# Fitting a minibinder to a Streptomyces ricin B lectin domain

A tryptophan on a β-strand is the landmark of this site, with a glutamate nearby and a loop that presents proline, leucine and arginine. The target is a ricin B lectin domain-containing protein from Streptomyces, and the binder is a helical miniprotein of 84 residues. All structures here are modeled, so read every effect on binding as a prediction rather than a measurement.

Target sequence: MRMPQRLTVVIGTATALAGSLFVATPASAGTASVASDTYYYKNLASGRCLTEGNSPYNYTVVKRCDSSASQQWFHEYLGGSFTVRNQFSGQCLETSRGHGGQPWGYPCNGGVGEKWIMRNHGNGRVSFESVSYPGQCLEADPLGRAEEVVLWDCSYAANQLWYS

Starting binder: MSREERLREFERRMGRAERRADEILDRRGSLEAADVREILAAGRFPPDDPTYQILSRYMSDGPVTRDDFARLSRYVRRHFRARQ

Modelled complex:
């Protein structure tokens, strides 16, 4: 019988004993974070994080990184593209307009407007190309001043590259 | 026109825009949104040109310092080259 380590985790138990526990907790908590399945996206030009906005239209923006659920994203692989789904709302990053159009949060419906090609550029950096508007990528202000995120011609400049 | 000729012509136009911006910066220390049309006109960038659209978009949110304009100029050049 291993009496636990309440401590560890207090922990974690200790072990034990009895109760044990030793063990379950921090590891469980760590596993429960879903960090392996959830991503932050920092803009390489400004260091600001991709964020679901809370204005009337839920336009996606960049803001100072704060670890909030509105800055955490899930992906479903769709055989060449991905969804980009917000942890706070459960909604998908969606676009209905190219060239200067602002993506927004919209209920996930499998439409082409919520599909994104995510290309790896090395060192953990990715770009997001719209399937609806080929050759156009998610970009933020290269100066880090405006909150708006738009679609624009893919240049893969730092303001179109994102990392975790 | 060859890719090299397009790049040389773009650099001449961008150089004119930068010189005008430097003149304004030397006098006032920053560029305002109202200056952007004068800068674009110096480079002969028409409203449908991507350079016009980029500078108009990102110079509208307050004063633009010399360092800010240098960063925008690097982005504009990268964007132009990616399209060639």
């Amino acid at each position: 019988m291993r009496m636990p380590q309440r401590l560890t985790v207090v922990i974690g138990t200790a072990t034990a004993l009895a109760g044990s526990l030793f063990v379950a907790t921090p590891a469980s908590a760590g596993t429960a974070s879903v960090a392996s399945d959830t991503y932050y996206y920092k803009n390489l030009a400004s260091g600001r994080c991709l964020t679901e906005g809370n204005s009337p239209y839920n336009y996606t923006v960049v803001k100072r990184c704060d670890s909030s659920a509105s800055q955490q994203w899930f992906h479903e692989y769709l055989g060449g593209s991905f969804t980009v789904r917000n942890q706070f709302s459960g909604q998908c990053l969606e676009t209905s307009r190219g060239h200067g159009g602002q993506p927004w949060g919209y209920p996930c419906n499998g439409g082409v407007g919520e599909k994104w090609i995510m290309r790896n550029h090395g060192n953990g950096r990715v770009s997001f190309e719209s399937v609806s508007y080929p050759g156009q990528c998610l970009e933020a202000d290269p100066l880090g001043r405006a909150e708006e995120v738009v679609l624009w011609d893919c240049s893969y400049a730092a303001n179109q590259l994102w990392y975790s | 026109m060859s890719r090299e000729e397009r790049l040389r012509e773009f650099e001449r136009r961008m150089g004119r825009a930068e010189r005008r911006a430097d003149e304004i910066l030397d006098r006032r220390g920053s560029l305002e949104a109202a200056d952007v049309r004068e800068i674009l006109a110096a480079g002969r960038f028409p409203p449908d040109d991507p350079t016009y659209q980029i500078l108009s978009r990102y110079m509208s949110d307050g004063p633009v310092t010399r360092d800010d304009f240098a960063r925008l100029s690097r982005y504009v050049r990268r964007h132009f080259r990616a399209r060639q």

The binder's helix 3 lays Q53 and R57 against target W152, while binder Y58 hydrogen bonds to target E139. The following binder loop passes target R145. Helix 4 then runs from target L143 toward D153 and S155, with binder Y75 also reaching E139. Each variant is made from the parent, meaning the best design so far, and compared with it.

## Helix 3 and the tyrosines around target E139

The first variant combines R57L in helix 3 with G62W in the loop, and it scores far below the parent. Binder R57 originally rests against target W152, and G62 only grazes target R145. The variant cannot be placed reliably, so there are no new contacts to inspect. Leucine has less reach than arginine, and tryptophan may crowd a loop that had a flexible glycine, but either replacement could be responsible.

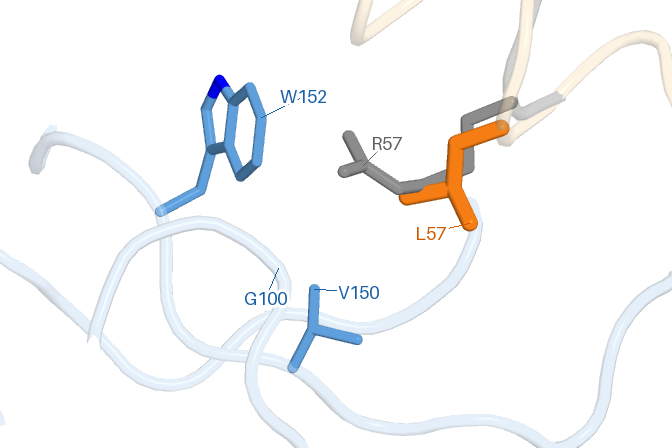
R57L is shown with the old side chain in gray, the new one in orange, and target G100, V150 and W152 in blue. The close-ups each come from a single predicted structure, whose polar contacts are dashed; the text counts only contacts that most of the models share.

Y58V, also in helix 3, is predicted to be severely damaging. The parent's tyrosine hydrogen bonds to target E139 and sets its ring against target D141 and P142. With valine, no dependable complex emerges. A short, branched side chain probably cannot cover that surface, and it has no hydroxyl to offer the carboxylate.

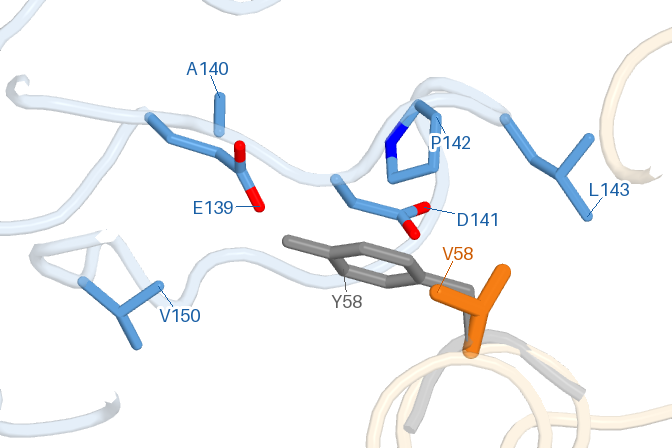
Y58V is shown with target E139, A140, D141, P142, L143 and V150.

For Y75F in helix 4, the predicted effect is strongly negative. Binder Y75 hydrogen bonds to target E139 and lies against target P142, A157 and N159, whereas the variant's placement is uncertain. Phenylalanine keeps the ring and removes only the hydroxyl, which points to the bond with E139 as an important anchor.

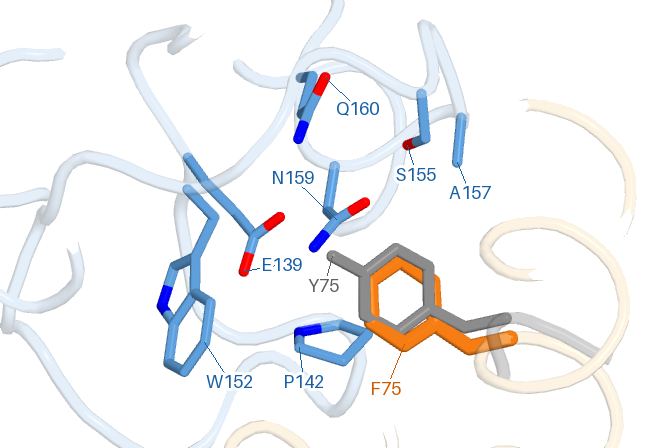
Y75F appears among target E139, P142, W152, S155, A157, N159 and Q160.

## Helix 4 along target W152 to N159

R78V scores above the parent and is carried forward. The arginine hydrogen bonds to the backbone of target S155 and Y156 and touches target A157. Valine keeps only the A157 contact, while binder L72 gains contact with target P142. Those backbone bonds are evidently dispensable in the model. Perhaps a compact nonpolar group covers the alanine without the cost of immobilizing a long, flexible side chain.

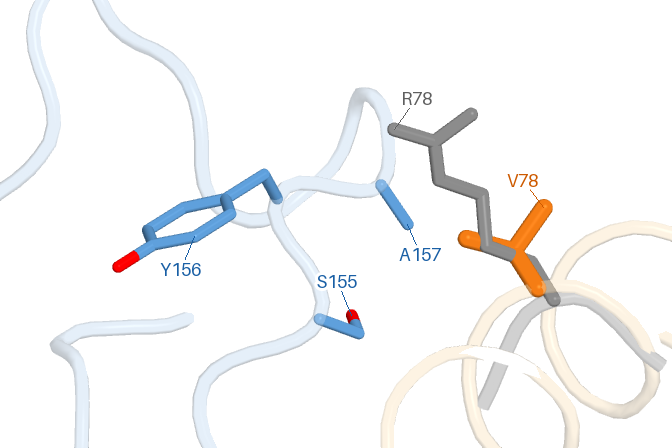
R78V is drawn beside target S155, Y156 and A157.

Pairing V64L in the loop with H79Q in helix 4 is computed to be unfavorable. Binder position 64 stays peripheral, brushing target L143 as well as R145. At binder 79, histidine's hydrogen bond to target W152 gives way to simple contact, and glutamine bonds instead to target S155 and the D153 backbone.

Elsewhere, binder R57 gains a salt bridge to target E139, but binder Y58 loses its backbone bond to target R145, binder R71 its bond to the target P142 backbone, and binder V78 its contact with target A157. The new polar contacts seem not to repay these losses, though the effects of the two replacements cannot be separated.

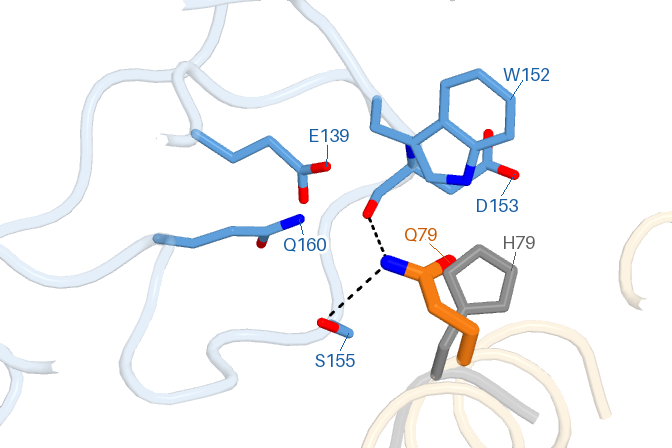
H79Q is shown with target E139, W152, D153, S155 and Q160.

R57F together with Y75P is predicted to be highly damaging. In the parent, binder R57 meets target W152, and Y75 bonds to target E139 while touching A157 and N159. The variant has no trustworthy docked arrangement. Proline removes the tyrosine's ring and hydroxyl and tends to disrupt helices, making it a plausible cause, but R57F is not tested alone.

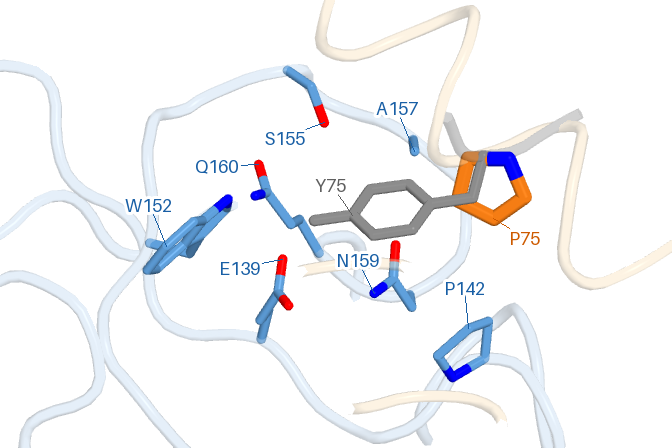
Y75P, with the variant laid onto the earlier design's pose, is shown with target E139, P142, W152, S155, A157, N159 and Q160.

## Around the target loop from D141 to A146

The helix 4 replacement R71T scores far below the parent. Arginine hydrogen bonds to the backbone of target A45 and P142 and leans on target L143. Threonine retains only the L143 contact, and binder R83 also stops resting against target D153. In this parent, the shorter side chain appears to give up useful bonds with nothing in return.

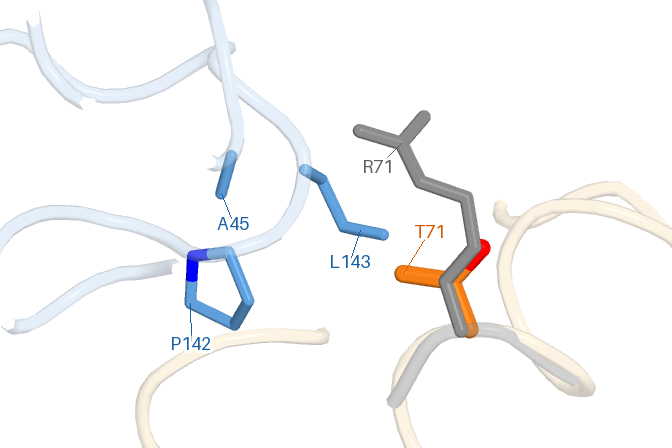
R71T is drawn with target A45, P142 and L143.

M59N in helix 3 has a large negative predicted effect. Methionine makes only glancing contact with target R145, yet the asparagine variant cannot be positioned with confidence. The contacts do not explain this. Asparagine's poor helix propensity, or lost packing within the binder, might contribute.

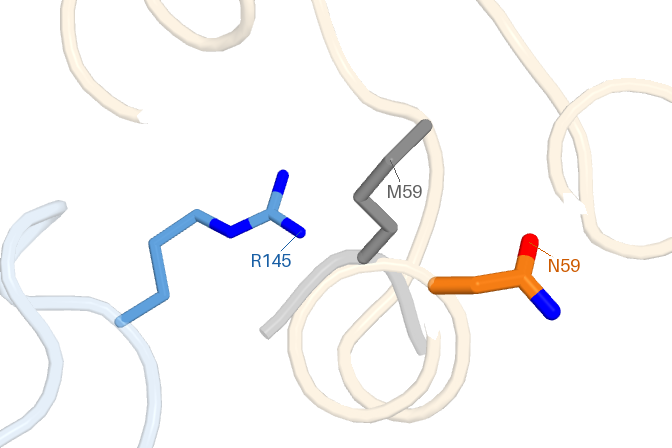
M59N, with the variant laid onto the earlier design's pose, appears beside target R145.

In the binder loop, V64W is computed to be very unfavorable. Valine hardly reaches target R145, while tryptophan lies against it, and binder D61 no longer sits close to the like charge of target D141. However, binder Y58 loses its backbone bond to R145 and binder L72 loses contact with target P142. The bulky ring may make its own contact at the expense of the surrounding fit.

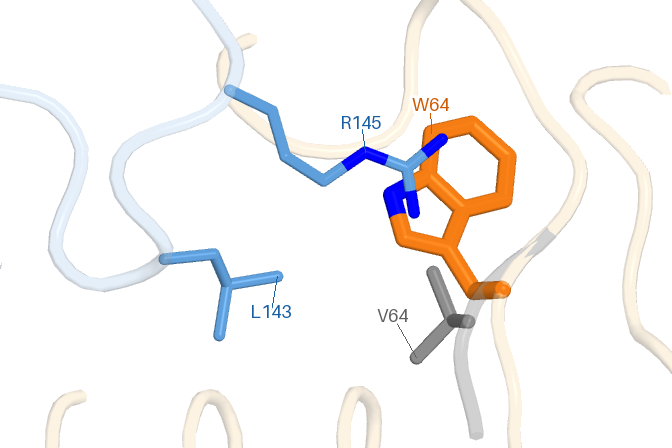
V64W is shown next to target L143 and R145.

D68S in helix 4 is predicted to be severely damaging. The aspartate sits against target L143 in the parent, and the serine variant yields no reliable binding geometry. D68 also forms a salt bridge with target R145 in the starting model, so both its size and its charge may help it fit this loop.

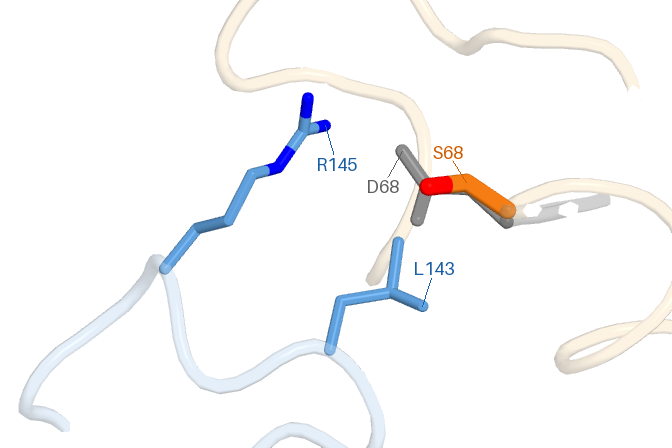
D68S is shown with target L143 and R145.

One helical turn along, L72I scores far below the parent. Leucine nestles against target P142 and L143, while isoleucine leaves the complex poorly defined. The two are equal in size and similarly hydrophobic, so shape is the likely issue: isoleucine branches closer to the backbone, which changes its reach and suits a helix less well.

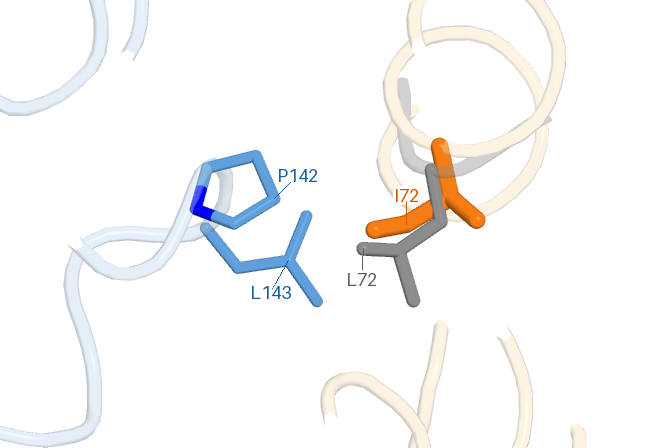
L72I appears beside target P142 and L143.

Back in helix 3, the predicted effect of Y58H is strongly negative. The parent's tyrosine bonds to target E139, covers target A140, D141 and P142, and bonds through its backbone to target R145. Histidine gives no convincing placement. It is aromatic and can donate a hydrogen bond, but is probably too short to do tyrosine's job, consistent with the valine result.

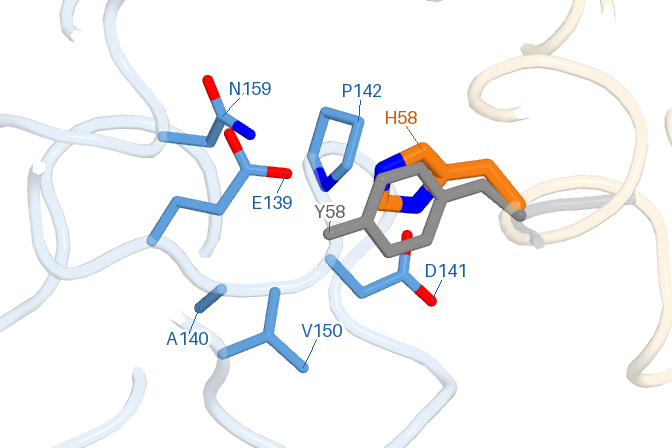
Y58H, with the variant laid onto the earlier design's pose, is shown with target E139, A140, D141, P142, V150 and N159.

Combining D61Y in the loop with R71T in helix 4 is predicted to be advantageous, and both replacements enter the parent. Binder D61 holds a negative charge near target D141, whereas the neutral tyrosine lies against target R145 and A146. Binder T71 again keeps target L143 while giving up arginine's bonds to the target backbone, and binder R57 loses contact with target W152.

Because R71T alone scores far below the same parent, the rescue can be assigned to D61Y, probably through relieved repulsion and added packing. Whether threonine is preferable to arginine once Y61 is present remains untested.

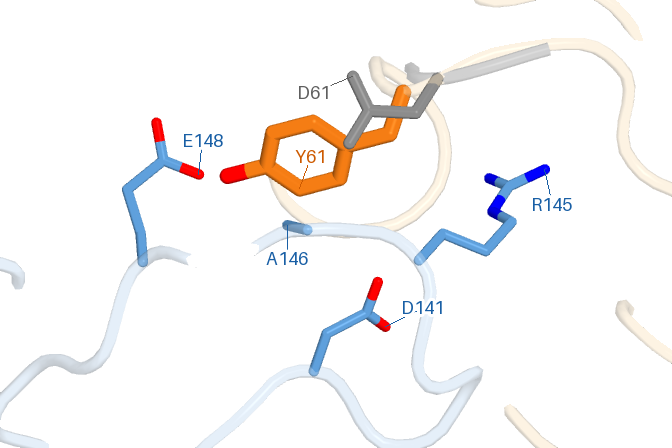
D61Y is drawn with target D141, R145, A146 and E148.

## Contacts at target D153, E148 and E139

R83K, at the end of helix 4, scores far above the parent and is kept. Both arginine and lysine lie against target D153 and form a salt bridge with it. Elsewhere, binder T71 gains contact with target P142, and binder H79 loses contact with target S155. Lysine may let the helix settle a little differently, but these small changes do not account for so large a gain.

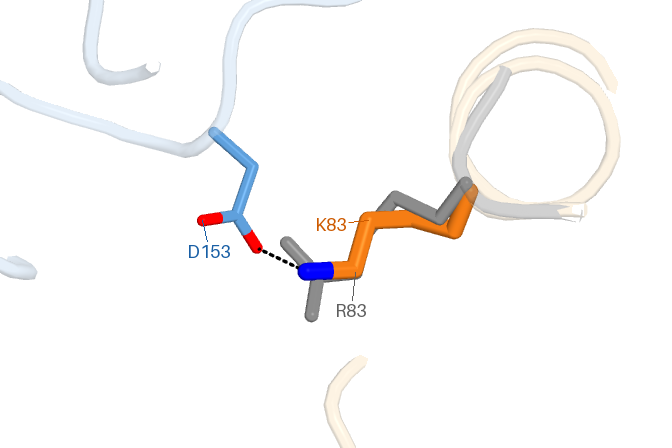
R83K is shown beside target D153.

The loop replacement Y61H is predicted to be tolerated, scoring about level with the parent, which keeps its tyrosine. Histidine preserves the contacts with target R145 and A146 but drops the hydrogen bond that Y61 makes to target E148 in this parent. Binder T71 also loses contact with target P142. This suggests that a ring without negative charge matters more at position 61 than the bond to E148.

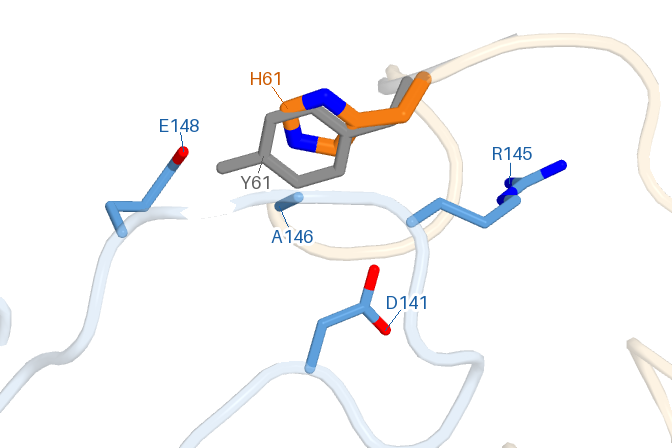
Y61H appears with target D141, R145, A146 and E148.

P50S in helix 3 with Y75F in helix 4 is computed to be very unfavorable. Binder P50 has no consistent target contact, and serine only skims target W152 and D153. Binder F75 keeps target P142, A157 and N159 and adds target A45 and A158, but loses both its contact and its hydrogen bond with E139. Binder T71 and L72 also part from P142, and binder H79 loses its bond to W152. P50S may contribute, although the earlier Y75F result makes the missing hydroxyl the likelier cause.

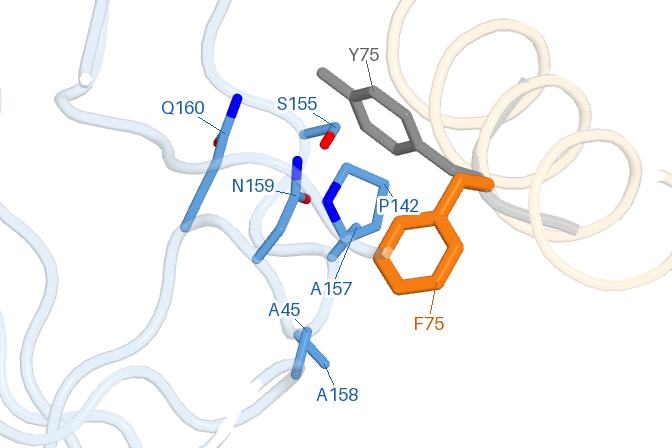
Y75F is shown with target A45, P142, S155, A157, A158, N159 and Q160.

## The whole interface

The best design carries D61Y, R71T, R78V and R83K. It scores far above the starting binder, and its interface is predicted with confidence.

Final binder: MSREERLREFERRMGRAERRADEILDRRGSLEAADVREILAAGRFPPDDPTYQILSRYMSYGPVTRDDFATLSRYVRVHFRAKQ

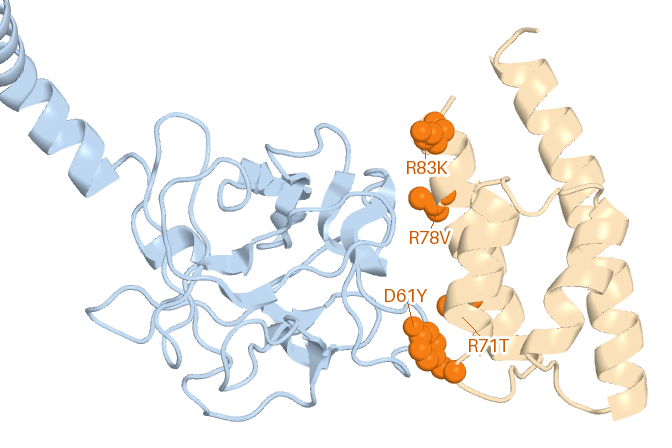
The final complex is shown with the target in pale blue, the binder in pale orange, and side chains that differ from the start as orange spheres.

The predictions favor tyrosines at binder positions 58 and 75, each offering a hydroxyl to target E139 and a ring to the surface around target P142. Along target P142 and L143, they prefer leucine to isoleucine at binder 72 and aspartate to serine at 68. Binder Q53 and I54 cover target W152, and H79 hydrogen bonds to target W152 and D153, although no variant isolates their contributions.

Around that core, the models favor tyrosine or histidine at binder 61 against target R145 and A146, a compact valine at 78 against target A157, and lysine at 83 opposite target D153. They argue against an acidic side chain near target D141, tryptophan at binder 64, asparagine at 59, and threonine at 71 while D61 remains. Most consistently, they disfavor replacing either of the binder tyrosines that reach target E139.